# Shaping a minibinder against a dihydrofolate reductase family protein

The starting design is a 69-residue minibinder with a phenylalanine-rich N-terminal loop and three helices. Its target is a dihydrofolate reductase family protein from Eubacteriales. Every structure here, and every gain, loss or tie, is estimated by computation rather than measured.

Target: MRRTVLYISMSLDGCLARPDGDVSWLAGQDPDDPDPGTYPAFLSTVDTVAMGWTTYHQVVTQLSPDSWPYRGLDCYVLTHRPLPPQTEKIQAFSGPAHQLVEQLKREPAGRDIWICGGADTAAQLIRKNAIDRYVVSVIPVILGEGIPLFSRGLPQQDLRLVSAAHSNGIAELAYEPR

Starting design: GEFSFTFFFFFHIANYFFYLLGEFLKEKEGKKYSKKELKKIVKKYSPKELAKIYNFLTDEFFEKYKKFP

In silico complex, binder last:
Amino acid sequence: MRRTVLYISMSLDGCLARPDGDVSWLAGQDPDDPDPGTYPAFLSTVDTVAMGWTTYHQVVTQLSPDSWPYRGLDCYVLTHRPLPPQTEKIQAFSGPAHQLVEQLKREPAGRDIWICGGADTAAQLIRKNAIDRYVVSVIPVILGEGIPLFSRGLPQQDLRLVSAAHSNGIAELAYEPR
Amino acid sequence: GEFSFTFFFFFHIANYFFYLLGEFLKEKEGKKYSKKELKKIVKKYSPKELAKIYNFLTDEFFEKYKKFP
Repeated sequence: MRRTVLYISMSLDGCLARPDGDVSWLAGQDPDDPDPGTYPAFLSTVDTVAMGWTTYHQVVTQLSPDSWPYRGLDCYVLTHRPLPPQTEKIQAFSGPAHQLVEQLKREPAGRDIWICGGADTAAQLIRKNAIDRYVVSVIPVILGEGIPLFSRGLPQQDLRLVSAAHSNGIAELAYEPR
Repeated sequence: GEFSFTFFFFFHIANYFFYLLGEFLKEKEGKKYSKKELKKIVKKYSPKELAKIYNFLTDEFFEKYKKFP
């Protein structure tokens, strides 16, 4: 069965970014450790990535303007805005996040769907109980202030721990709904 | 020193790039490179060249992935 996976990082105090959107703090405790964690294995399990407009815009204008980092995946951007011309498999989707996921899950074949950010996209899916697996990497930093990954006012979600591992000071926690 | 890449080293992408580069060079040259050594190699290239290298390494990864194991 095709799964919707929230695969994302947060600070120890639960933030996905600084208030201005800065993510320069996303690193393990040893800057020279090459370990990519579970990312290569995870990447092999997905064929689709979905993100909000703010995430998309930050990636193409600031974070990786010279190369699309999600090459090889079909990409959906949750937006009513037209996307600029480009050669990658990137499409706008003007409906709510849960409708995109429902539409993709009706396809006869497919691999998992990666939800890579941001907080609003995650919140939309959580409110609809549309996330099948939460894979959260906890970065060894307390930001003190930032954009929370899990928005205030979300409904309680009961979860089952599937795995917990660590590498280079980063704790990866995998949960599923129960 | 500061790396002058044009693409972002946010958690998954930065270490993913170095992972792919390390695996590629290990396969081609038989040598396991440290991240420090890979950073020195990467400094030799312009941001545009690094984007092309990233695209190549990503395509190689998905080509192996598409083949039935």

The binder's loop lies against target L26, L63 and I170, while its first helix rests on P36, Y39, P40 and L43. Lysines of the second helix meet the acidic target loop around D32, and the third helix runs along target residues D66 to L73 and reaches S44. Each mutant is compared with the working design, the best so far.

## The N-terminal loop and first helix

Binder F10 only grazes target L26 and Y70. What does F10P do?

Predicted binding is improved, and F10P enters the working design. Proline still just brushes L26, while binder N15 gains contact with target P34. The aromatic ring seems to contribute little, and proline's restricted backbone may help set the loop's shape.

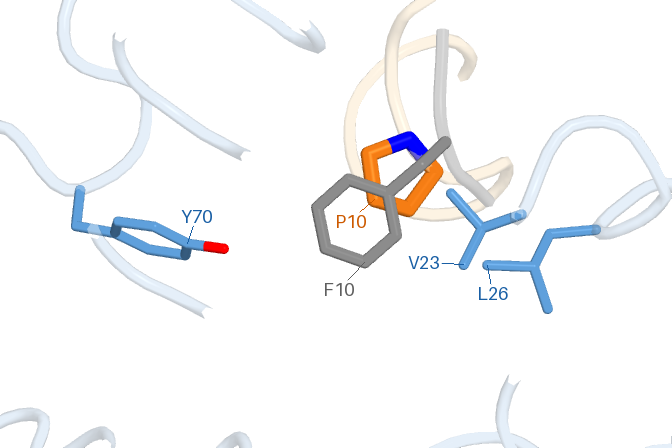
F10P near target V23, L26 and Y70, with the old side chain gray, the new one orange and target residues blue. Throughout, dashed lines are the polar contacts of just the one model drawn; a bond that most other predictions lack is treated as absent in the text.

Binder H12 rests against target Y39. How does H12I compare?

The mutant comes out behind in the prediction. Isoleucine keeps the Y39 contact, but binder F61 loses touch with target P40. A flat, polar ring may fit here better than a branched hydrocarbon.

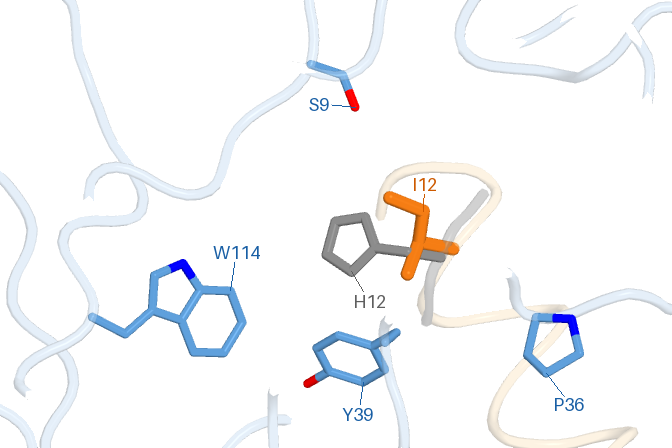
H12I with target S9, P36, Y39 and W114.

## The third helix

Binder F62 sits against target L43, G72 and L73. What follows from adding a hydroxyl with F62Y?

Predicted binding is reduced. Tyrosine keeps G72 but leaves both leucines. New hydrogen bonds elsewhere, from binder K39 to target P31 and from binder N55 and T58 to target R71, do not compensate. The hydroxyl probably suits this greasy patch poorly.

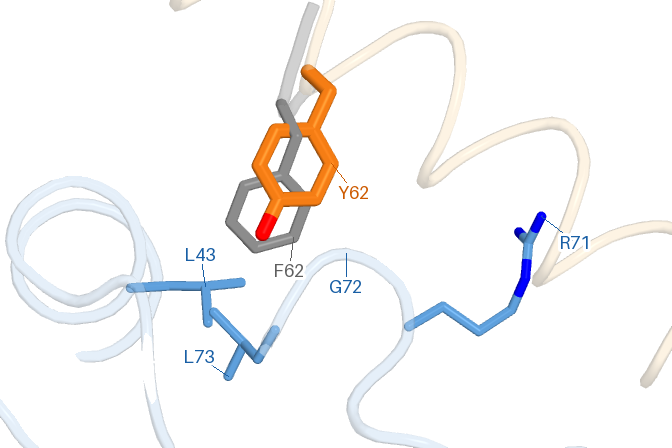
F62Y with target L43, R71, G72 and L73.

Binder N55 hydrogen-bonds to target S67 and leans on R71. How does the longer amide of N55Q fare?

It is predicted to diminish binding. Glutamine stays against R71 but loses the S67 bond, and binder T58 comes away from R71. The extra methylene may carry the amide past its partner.

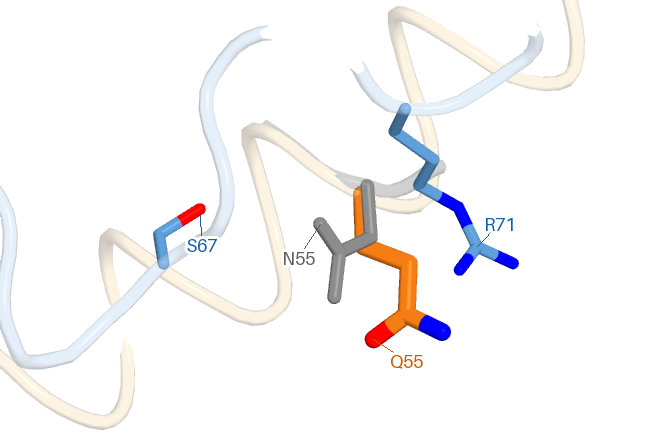
N55Q with target S67 and R71.

## The target's acidic loop

Binder K35 hydrogen-bonds to the backbone of target P31 and D33 and lies along D32 and P34. What happens with K35N?

Predicted binding is greatly reduced. The mutant cannot be placed on the target with confidence, so its contacts are unknown. Lysine's reach and positive charge probably both matter beside this acidic loop, and asparagine offers neither.

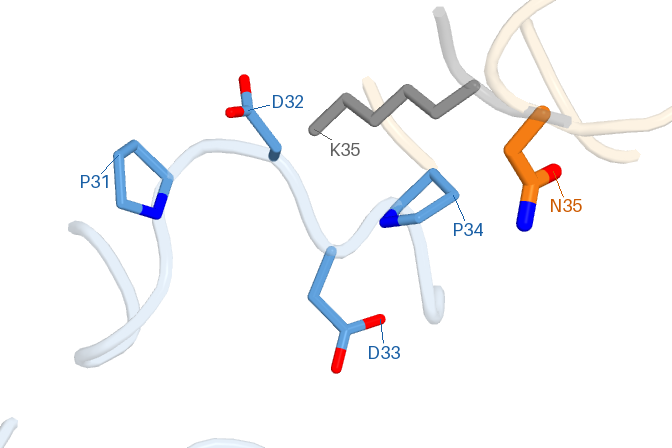
K35N with target P31, D32, D33 and P34.

Binder N15 hydrogen-bonds to the backbone of target D33 and D35 and nestles against P34, D35 and P36. What is the effect of N15S?

This mutant comes out behind in the prediction. Serine touches only P36, and the bond to the target's P31 backbone passes from binder K35 to K39. Although polar, serine is probably too short to make the amide's hydrogen bonds.

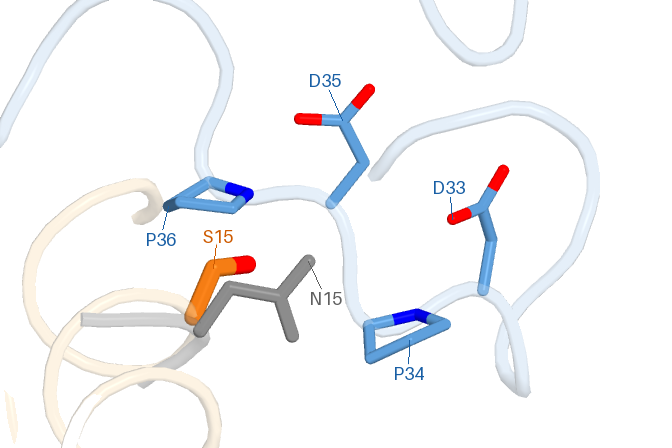
N15S with target D33, P34, D35 and P36.

## The two ends of the binder

Binder K66, late in the third helix, has no lasting contact with the target. Does K66Q make a difference?

Predicted binding is reduced. Glutamine makes no lasting contact either, and binder T58 parts from target R71. The local contacts do not explain the result.

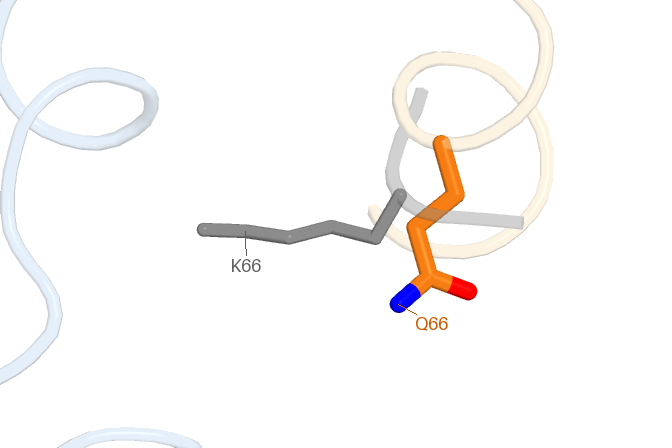
K66Q, with the old binder laid onto the new pose and no target residue close enough to draw.

Binder I13, at the start of the first helix, touches target Y39 and Y70. What comes of I13P?

The mutation is predicted to boost binding and joins F10P in the working design. The pose shifts, with P13 meeting target L26 and A27. Binder P10 now reaches target Y7 and I8 and makes a backbone hydrogen bond with S9, while binder K36 loses its packing against target D32. Proline is often tolerated in a helix's first turn, and here it may steer the preceding loop toward the target's strand.

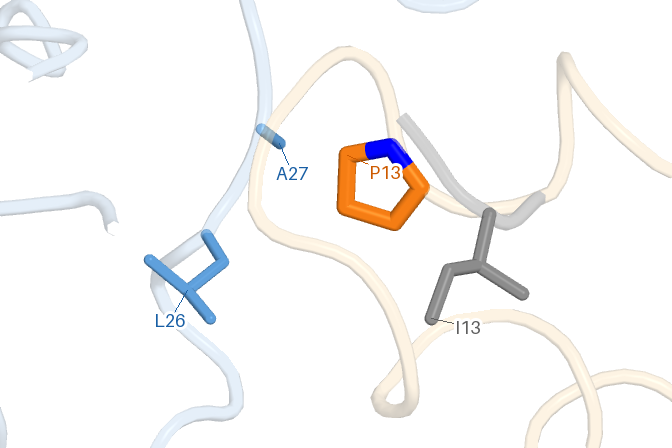
I13P with target L26 and A27, the old binder laid onto the new pose.

Binder F11 now lies against target P36, G37 and I170. How does F11Y fare?

Predicted binding is essentially unchanged, so F11 stays. Tyrosine keeps the same partners, suggesting room for a hydroxyl but little use for one. Binder N15 gains a hydrogen bond to the target's P34 backbone, while binder F8 and P10 lose some packing.

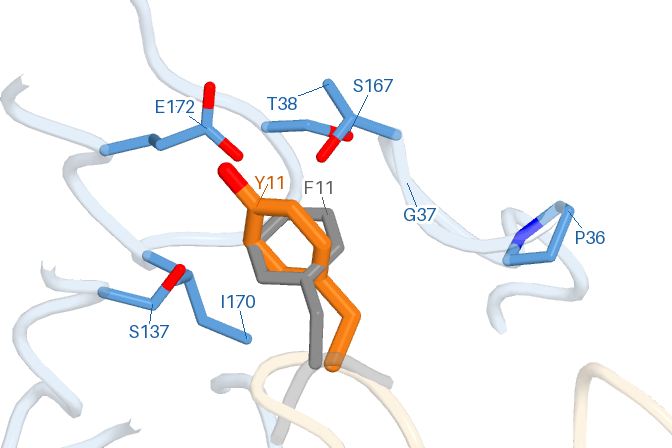
F11Y with target P36, G37, T38, S137, S167, I170 and E172.

## The target helix around P40 and L43

Binder F61 covers target P40 and L43. What does F61Y bring?

Predicted binding is reduced. Tyrosine trades that packing for a hydrogen bond to the P40 backbone. The pose shifts, and binder F7, F8 and P10 lose contacts with target L63, P69 and Y7, respectively. Satisfying the hydroxyl may pull the binder out of register.

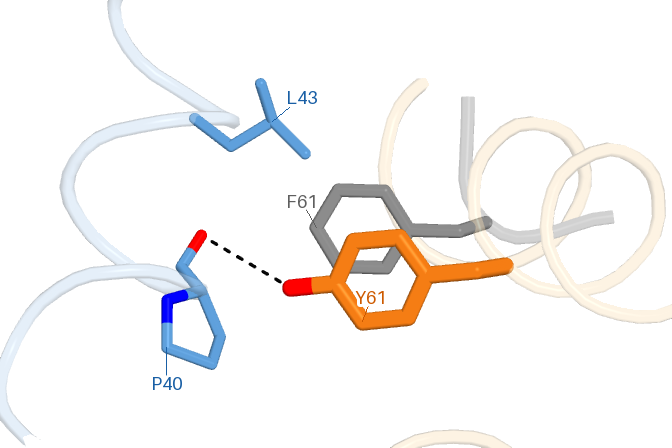
F61Y with target P40 and L43.

And F61Q, which sets a flexible amide in place of the ring against target P40 and L43?

It comes out far behind in the prediction, and no reliable binding pose emerges. Together, the two mutants suggest that this site wants a broad nonpolar face: adding a polar tip is costly, and replacing the ring with a polar chain much more so.

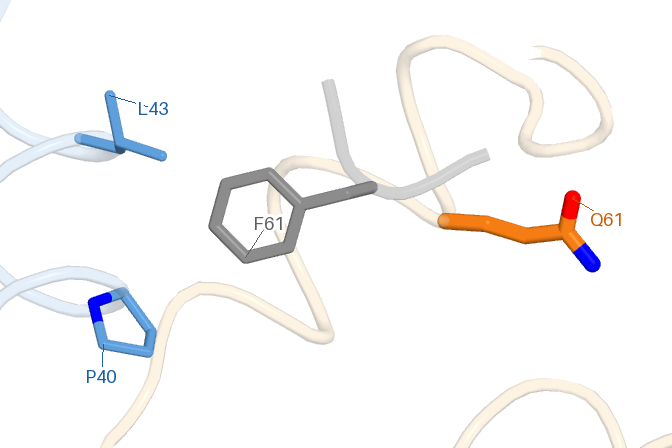
F61Q with target P40 and L43, the mutant laid onto the earlier design's pose.

## The edges of the interface

Binder F7 rests on target L63. What happens when F7L makes it smaller?

The two designs come out about level in the prediction, and F7 is kept. Leucine only skims L63, and contacts fade between binder F8 and target P69 and between binder P13 and target A27. These contacts appear to carry little weight.

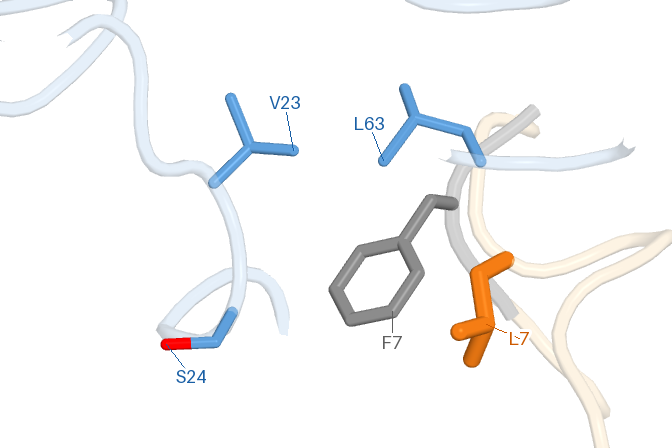
F7L with target V23, S24 and L63.

The binder's own P69, its C-terminal residue, makes no persistent target contact. What does P69Q do?

Predicted binding is about the same, and the mutation is not adopted. Glutamine reaches target R111, and contacts reshuffle at the binder's other end, where F8 replaces F7 against target L63. A contact from a mobile chain end is probably worth little.

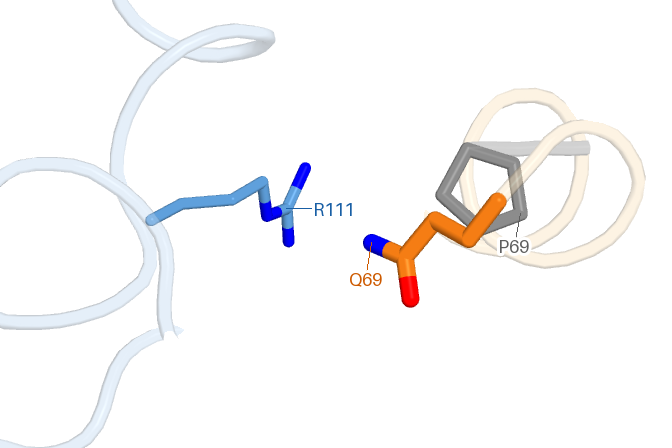
Binder P69Q with target R111.

Binder Y65 touches target S44 and has a backbone hydrogen bond with R111. How does Y65I compare?

The mutant comes out ahead in the prediction and becomes the working design. Isoleucine keeps S44 but gives up the R111 bond, and binder F8 and P10 lose some packing. A compact side chain may sit more comfortably here, but the contacts do not account for the gain.

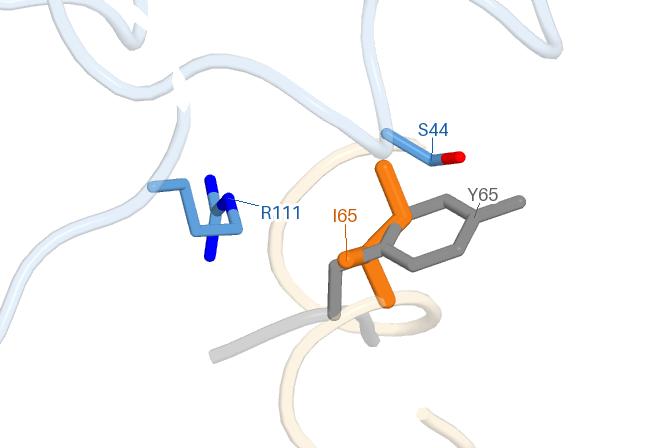
Y65I with target S44 and R111.

## The first helix against the acidic loop

Binder N15 still hydrogen-bonds to the backbone of target D33 and D35 and touches P34 and D35. What is the result of N15V?

The mutation is predicted to diminish binding sharply. Valine, like serine earlier, contacts only target P36. Both lose the amide's hydrogen bonds, which probably anchor the helix to this loop. Valine also has no polar group to offer, and its branching is unfavorable in a helix.

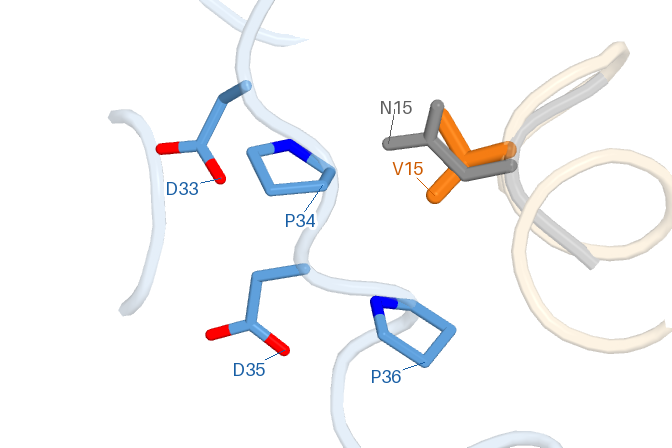
N15V with target D33, P34, D35 and P36.

## What this target wants

The best design carries F10P, I13P and Y65I. It comes out far ahead of the start in the prediction, with a confidently modelled interface.

Final design: GEFSFTFFFPFHPANYFFYLLGEFLKEKEGKKYSKKELKKIVKKYSPKELAKIYNFLTDEFFEKIKKFP

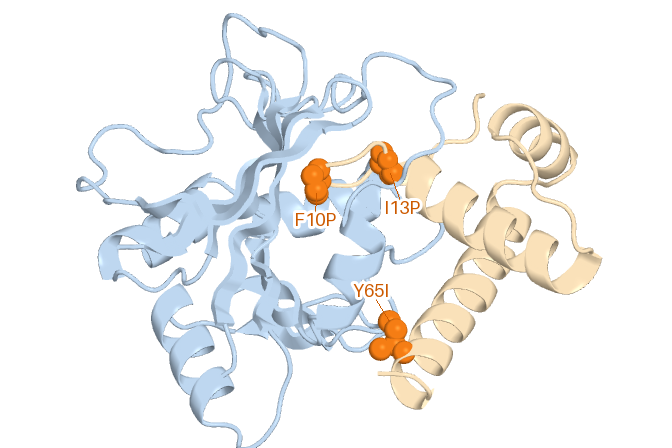
The final complex, with the target pale blue, the binder pale orange and side chains that differ from the start as orange spheres.

At the target's acidic loop, the predictions favor asparagine at binder position 15 and lysine at 35, both bonding to the target backbone. Binder K36 and K39 add salt bridges to target D32, and binder K48 and D59 pair with target D66 and R71, though none of these four is tested by mutation.

On the target's nonpolar surface, the predictions favor phenylalanine at binder position 61, against P40 and L43, and at 62, against G72 and L73. The untested binder Y16 and Y19 extend this packing. Prolines at binder positions 10 and 13 are favored, probably for backbone shape, since neither has a notable contact in the final model. Isoleucine is preferred to tyrosine at 65, and binder positions 7, 11 and 69 tolerate the substitutions tried.

The predictions argue against replacing binder H12, N55 and K66 with the residues tried, and against hydroxyls on the rings at 61 and 62. Above all, they argue against valine at 15, asparagine at 35 and glutamine at 61.